Shaping a nanobody against NirD

The surface this nanobody covers on NirD, the small subunit of nitrite reductase from Nesterenkonia, is built mainly from strands and the loops around them. It offers exposed backbone for hydrogen bonding, several hydrophobic side chains and a few charges. All structures and binding effects described here are computed from a predictive model of the interface, and none is measured.

Target sequence: MVSTATLEHQAAPWGAEGAEAGTWHTVCDLAELEPLWAEGALIEGIQIAIVRLPDDRVYAVDHWDPRAGANVMARGIVGSAQGQPTLASPIFKQVYDLTTGQCISEEEAPSLRTYPVDVVEGLVRVQV

Starting nanobody: QVQLVESGGGLVQAGGSLRLSCAASGFSLSEATVNWFRRAPGKEREFVAAIEYLEGYTFYTDSVQGRFTISRDHAKNTVSLQMNSLRPEDTAVYYCAANLLEDGEPYEYWGQGTRVTVSA

This is the structural model for those sequences.
Amino acid sequence: MVSTATLEHQAAPWGAEGAEAGTWHTVCDLAELEPLWAEGALIEGIQIAIVRLPDDRVYAVDHWDPRAGANVMARGIVGSAQGQPTLASPIFKQVYDLTTGQCISEEEAPSLRTYPVDVVEGLVRVQV
Amino acid sequence: QVQLVESGGGLVQAGGSLRLSCAASGFSLSEATVNWFRRAPGKEREFVAAIEYLEGYTFYTDSVQGRFTISRDHAKNTVSLQMNSLRPEDTAVYYCAANLLEDGEPYEYWGQGTRVTVSA
């Protein structure tokens, strides 16, 4: 298992919105992720929940649940709603769309931040 | 106590069909995402199919797409895997697993497995 505590020195953080991307970090082998299971990672001091789908799509969102005010999203339950993968918070069971970070189960709820993810040669990478 | 029990395995000729069943007790399947995995002798476990709890959306690994169908029966509290057009490569022990929350903590529970043998 690739250590989820591995940190790269952060490139210029998003200081120029839309002008500069963050840094890609290798997190783990894709094979180490259980399909339909959320896994926690610590990248650049940010706790991130990572979800692998059975077709090898991978999503990354904040571990911080803005509704609950705690780092708990990697303890949630992966599901699907309206054709989109979801992650439900373990605390208040609100459901977040993994593609957008939007809460779809409560009106006016805050969104999760999403992070770009790719898989290169079997390695999961997240851009922070 | 949460329990999962697989059944329906057996010996079948290539091209045949089997229906596996995963009976759940101690929780409602409406609250759990259920996966089927399989393990051939000497190989690592691989994902086969899943049905997720929220809307009942289904997932399949590429090698079984179009041949296997996962479904659930809330009245019997079971998940089934209908396996059609079986191939020798489908020979494995099949396990069901359920992902659910218990007291705010995620758990993954596993059955004991049911053996499927597909002869050429």
């Amino acid at each position: 298992m690739v250590s989820t505590a591995t940190l790269e020195h952060q490139a210029a953080p998003w200081g120029a919105e839309g002008a500069e991307a963050g840094t890609w970090h290798t997190v783990c082998d894709l094979a180490e992720l259980e399909p339909l299971w959320a896994e926690g990672a610590l990248i650049e001091g940010i706790q991130i929940a990572i979800v692998r789908l059975p077709d090898d799509r991978v999503y990354a969102v904040d571990h911080w649940d803005p509704r609950a005010g705690a780092n708990v999203m990697a303890r949630g339950i992966v599901g699907s709603a309206q054709g989109q993968p979801t992650l439900a918070s373990p605390i208040f069971k609100q459901v977040y769309d993994l593609t957008t970070g939007q809460c779809i189960s409560e009106e006016e709820a805050p969104s999760l931040r999403t992070y770009p993810v790719d898989v290169v040669e079997g390695l999961v990478r997240v851009q922070v | 106590q949460v329990q999962l029990v697989e059944s329906g395995g057996g010996l079948v000729q290539a091209g045949g069909s089997l229906r596996l069943s995963c009976a759940a007790s101690g929780f409602s399947l409406s609250e759990a995402t259920v996966n089927w995995f399989r393990r051939a002798p000497g190989k690592e476990r691989e994902f086969v199919a899943a049905i997720e709890y929220l809307e009942g959306y289904t997932f399949y690994t590429d090698s079984v797409q179009g041949r296997f169908t996962i479904s659930r029966d809330h009245a019997k509290n079971t998940v089934s895997l209908q396996m059609n057009s079986l191939r020798p490569e489908d020979t494995a022990v099949y396990y069901c697993a359920a992902n659910l929350l218990e007291d705010g903590e995620p758990y993954e529970y596993w059955g004991q497995g049911t053996r499927v043998t597909v002869s050429a």

At the start, the binder's CDR2 loop lies along target residues I77 to Q82, while CDR3 covers target W37, R75, I77 and P90. The binder's framework meets target E34, P35 and P54. Each mutant is compared with the parent sequence, meaning the best design up to that point.

What does Y107->K/E108->R do in CDR3? Result: the modelled interaction gets stronger, and both mutations enter the parent sequence. Binder E108 sits near target E34, one negative charge beside another, whereas R108 packs against E34 and forms a salt bridge. Position 107 only grazes target W37 in either form, so the charge reversal is the likelier cause, although it is not tested alone.

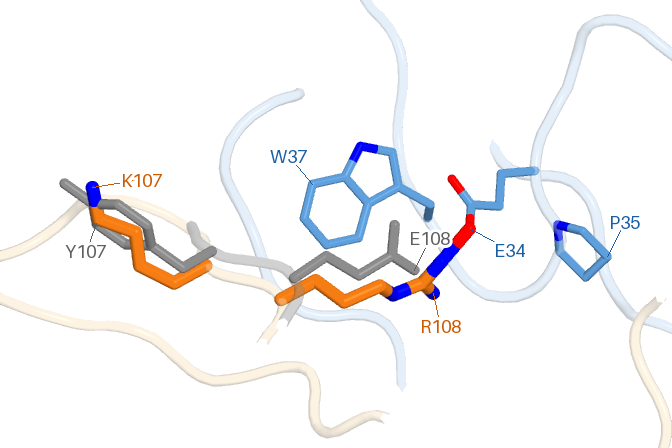
Y107->K/E108->R near target E34, P35 and W37, with old side chains gray, new ones orange and target residues blue. These views use one predicted model apiece and draw its polar contacts as dashes; only those that persist from model to model count as bonds in the text.

How does E55->R/L101->F, spanning CDR2 and CDR3, fare? Result: it is predicted to diminish binding sharply. In the parent sequence, E55 rests on target A81 and hydrogen bonds to the Q82 backbone, while L101 lies against target I77 and P90. The mutant cannot be placed reliably, so its contacts are unknown and neither mutation can be singled out.

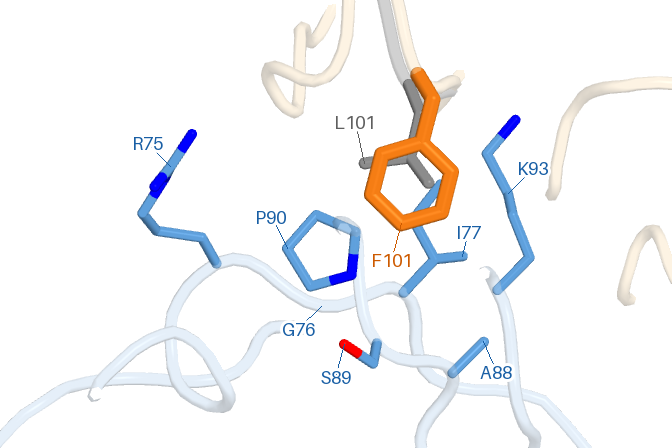
L101->F beside target G76, I77, P90 and K93.

What about L100->Y in CDR3? Result: it is expected to enhance affinity and is carried forward. Both side chains merely brush target I77. Elsewhere, binder T33 gains contact with target L36, and binder N35 and R108 hydrogen bond to the backbone of target P35 and A38, respectively. R108 loses its salt bridge, and binder P106 leaves target W37. The benefit may be an indirect effect on how the nanobody sits.

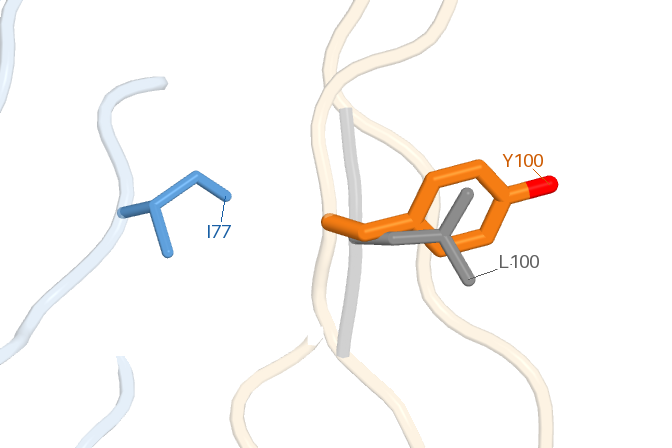
L100->Y next to target I77.

What happens when E52->D shortens an acidic side chain in CDR2? Result: the mutant is far inferior by the score. Like glutamate, aspartate contacts target G79 and S80 and bonds to the S80 backbone, and it adds another hydrogen bond to S80. Binder N35 and R108 lose their bonds to the target backbone, though R108 regains its salt bridge. The local contacts do not explain so large a drop.

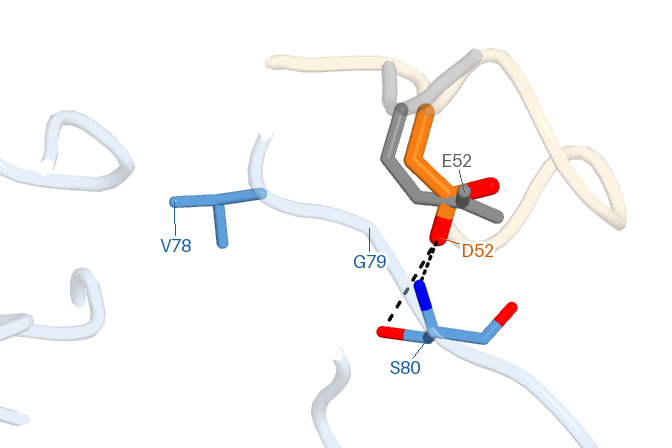
E52->D alongside target V78, G79 and S80.

What does Y53->N do at the next CDR2 position? Result: it is predicted to destabilize the complex severely. The tyrosine lies across target I77, V78 and G79, while the asparagine mutant has no dependable modelled arrangement. A small polar group probably cannot cover this strand as a broad ring does.

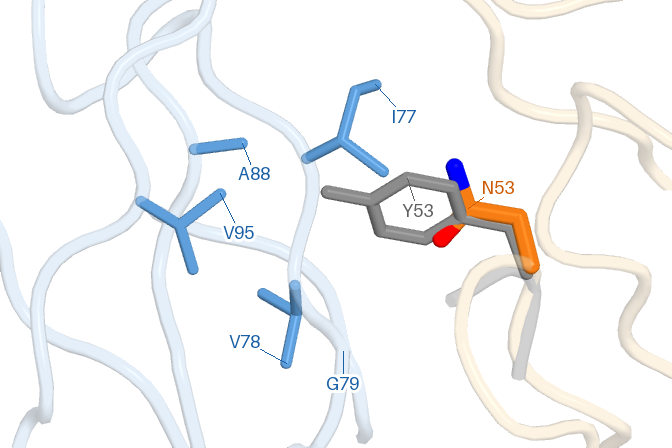
Y53->N near target I77, V78 and G79.

How does the pair E55->G/N99->T compare? Result: the modelled interaction gets much weaker. Glycine removes the CDR2 side chain that reaches target A81 and Q82, and threonine replaces a CDR3 residue resting on target W37. The mutant's placement is uncertain, and either change could be responsible.

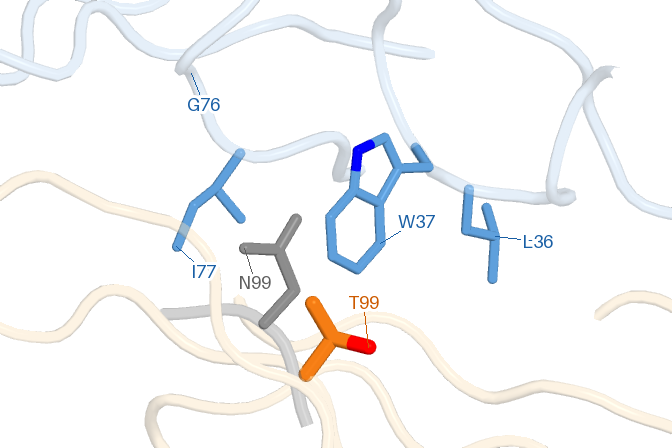
N99->T near target L36, W37, G76 and I77.

What follows from P106->A in CDR3? Result: it is predicted to boost binding greatly and joins the parent sequence. Proline leans on target R75, whereas alanine contacts target W37 and makes a backbone-to-backbone hydrogen bond with R75. Alanine has the backbone NH that proline lacks, which plausibly allows this pairing.

Nearby, binder N99 gains a bond to the target L36 backbone, and binder L101 and E105 settle against target G76 and R75, respectively. Binder N35 and R108 give up their bonds to the target backbone, apparently an affordable trade.

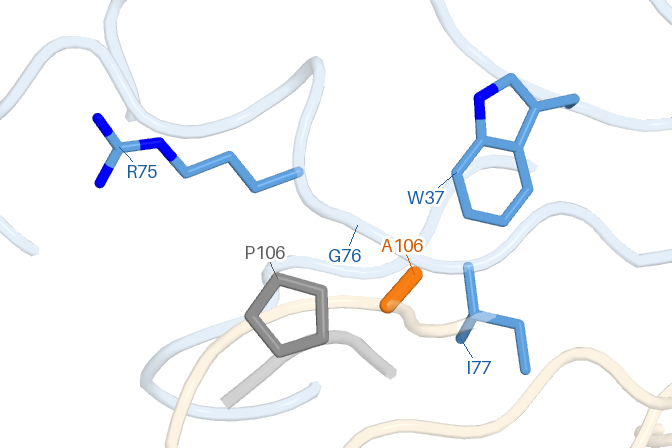
P106->A beside target W37, R75, G76 and I77.

What is the effect of A50->G in CDR2? Result: it is expected to reduce affinity. Alanine makes light contact with target L36, and glycine makes no consistent contact. The methyl group may fill a small space or help steady the binder's backbone.

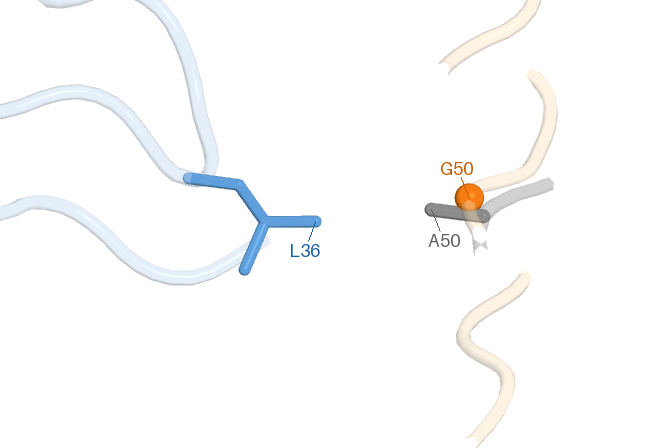
A50->G next to target L36.

How does CDR3 respond to Y100->I/G104->I? Result: predicted binding is about the same, and the parent sequence stays. Position 100 still just skims target I77. G104 is at the fringe of target R75, P90 and I91, and I104 makes firmer contact with I91, with no evident net benefit.

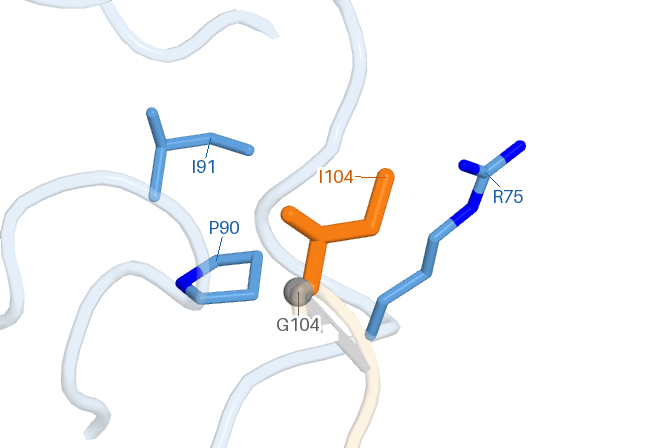
G104->I near target R75, P90 and I91.

What if Y53->M puts a flexible hydrophobic chain in CDR2? Result: the modelled interaction becomes far weaker, and no reliable pose emerges. Together with the asparagine mutant, this suggests that target I77 to G79 suits tyrosine's shape and that hydrophobicity alone is not enough.

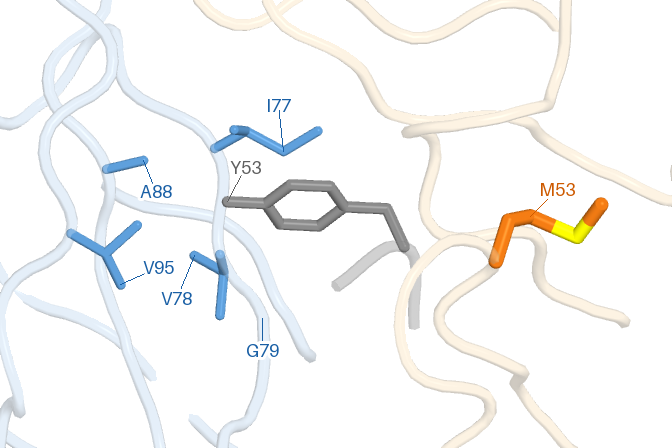
Y53->M, laid onto the earlier design's pose, near target I77, V78 and G79.

What does A50->L do? Result: it is predicted to destabilize the complex greatly. Leucine reaches target L36 and P54, but binder F59 loses contact with L36, and binder Y53 with target V78. The larger side chain seems to displace its neighbours. With glycine also ranking lower, alanine looks well sized for this space.

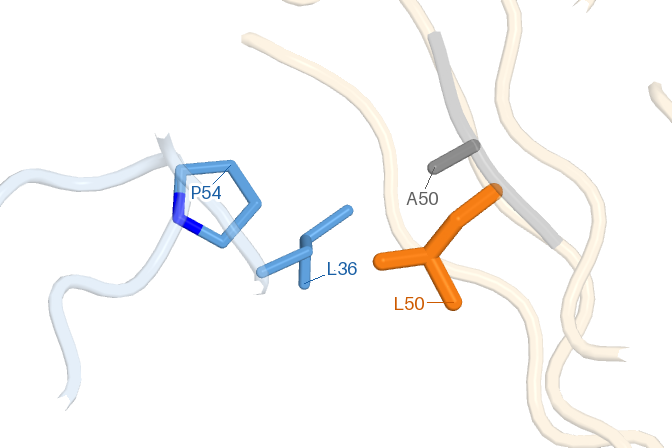
A50->L beside target L36 and P54.

How do the charge changes in E52->K/G104->D play out? Result: they are expected to reduce affinity steeply. Lysine replaces the glutamate that bonds to the target S80 backbone, and aspartate adds charge near target R75, P90 and I91. The new contacts cannot be modelled with confidence. Earlier mutants make position 52 the stronger suspect, but the pair does not separate the effects.

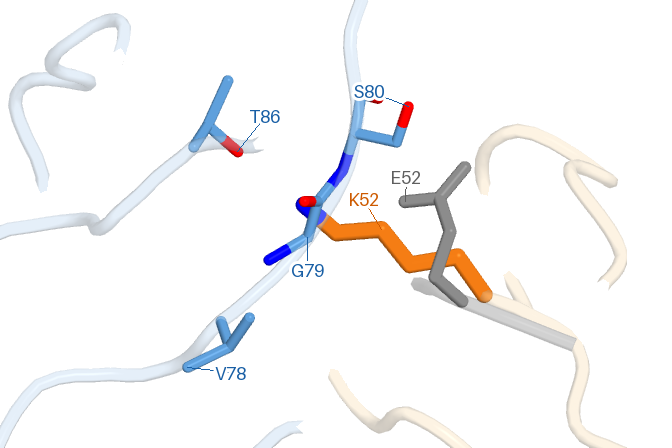
E52->K, laid onto the earlier design's pose, near target V78, G79, S80 and T86.

What about E55->R/Y57->W, both in CDR2? Result: the mutant is markedly inferior by the score. Tryptophan keeps tyrosine's contact with target S80 and adds G83. Arginine still touches target A81 but lacks the bond to the Q82 backbone. That loss may matter, since arginine cannot accept a hydrogen bond as glutamate does, though W57 could also contribute.

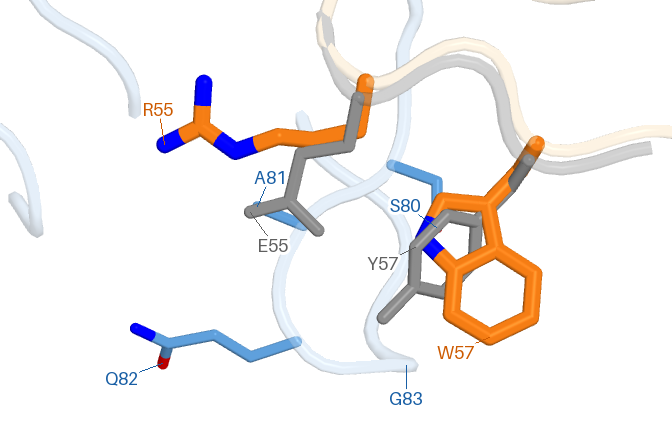
E55->R/Y57->W along target S80, A81, Q82 and G83.

What does E55->T do by itself? Result: it is predicted to diminish binding substantially. Threonine only grazes target S80, giving up both A81 and the Q82 bond, and binder L54 loses contact with target V95. This isolates position 55 and suggests that glutamate's reach and carboxylate matter, consistent with the arginine and glycine mutants.

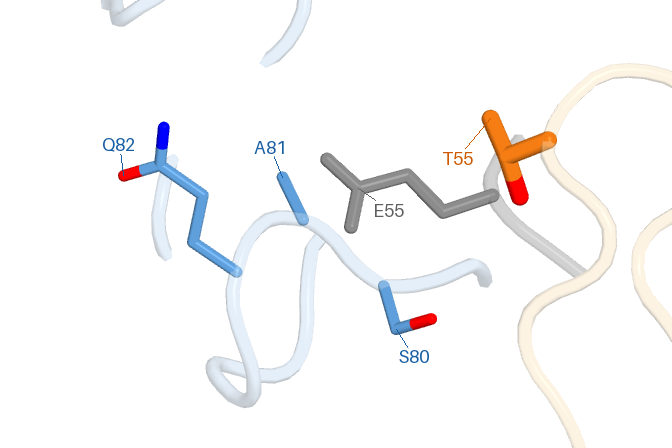
E55->T near target S80, A81 and Q82.

How does N35->D in CDR1 fare? Result: the modelled interaction is essentially unchanged, and the mutation is not kept. Asparagine lightly touches target P35 and L36, and aspartate only L36. Binder N99 loses its bond to the L36 backbone at little apparent cost.

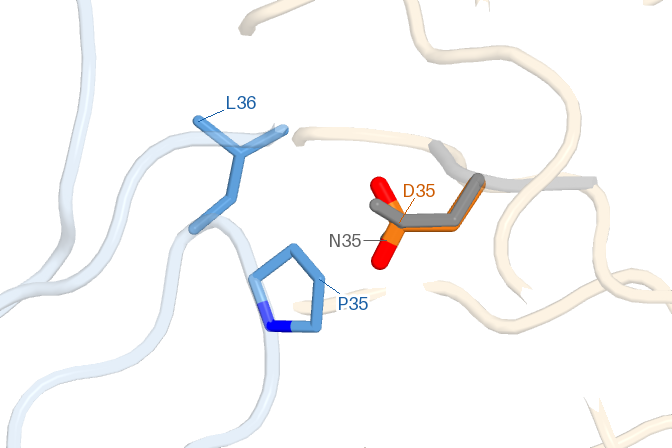
N35->D beside target P35 and L36.

What comes of G104->N in CDR3? Result: it is about level by the score, so glycine stays. Asparagine turns a glancing contact with target I91 into a closer one, as isoleucine does, and again that seems to add little.

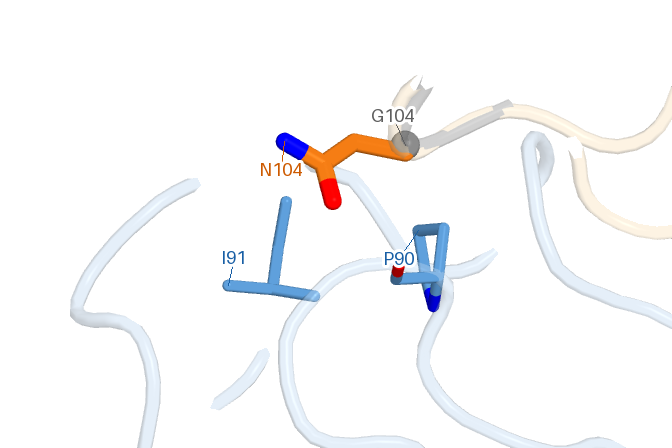
G104->N near target P90 and I91.

What happens with Y53->W/L101->D? Result: the modelled interaction gets much weaker. Tryptophan keeps target I77 but loses V78 and G79. Aspartate forms a salt bridge with target K93, in place of leucine's packing against G76, I77, P90 and K93. The lost packing probably outweighs the new charge pair, though each mutation's share is unknown.

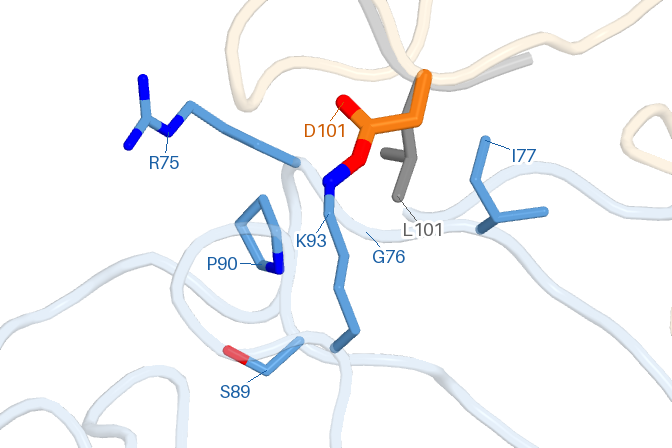
L101->D among target G76, I77, P90 and K93.

The best design overall carries L100->Y/P106->A/Y107->K/E108->R. It is far superior to the start by the score, and its interface is predicted with confidence.

Final nanobody: QVQLVESGGGLVQAGGSLRLSCAASGFSLSEATVNWFRRAPGKEREFVAAIEYLEGYTFYTDSVQGRFTISRDHAKNTVSLQMNSLRPEDTAVYYCAANYLEDGEAKRYWGQGTRVTVSA

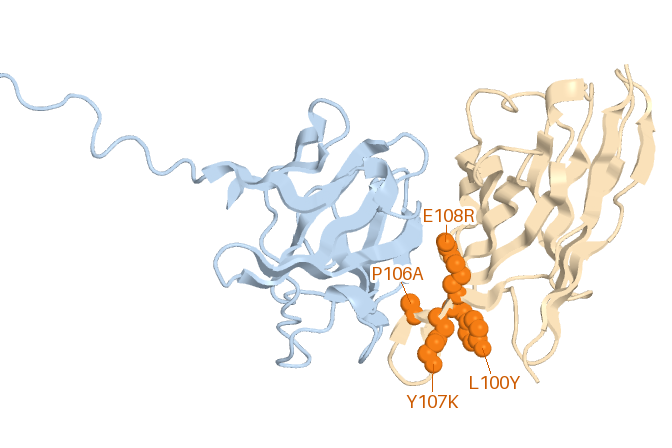
The final complex, with the target pale blue, the binder pale orange and side chains that differ from the start as orange spheres.

Against this surface, the predictions favor a binder that hydrogen bonds to exposed backbone and closely fits the side chains around it. In CDR2, that means glutamates at 52 and 55 to reach the backbone of target S80 and Q82, tyrosine at 53 across target I77 to G79, and a small alanine at 50. Binder F47 and F59 provide aromatic cover around target P35, L36 and P54, although neither is varied here.

In CDR3, the predictions favor alanine over proline at 106, where the backbone pairs with target R75, and tyrosine over leucine at 100. Paired mutations give more tentative support to leucine at 101 and a positive side chain at 108, facing target E34. The changes to avoid are shortening or reversing the charge of the glutamates at 52 and 55, replacing Y53, and enlarging or removing the side chain at 50. Binder positions 35 and 104 tolerate some substitutions, with no predicted gain.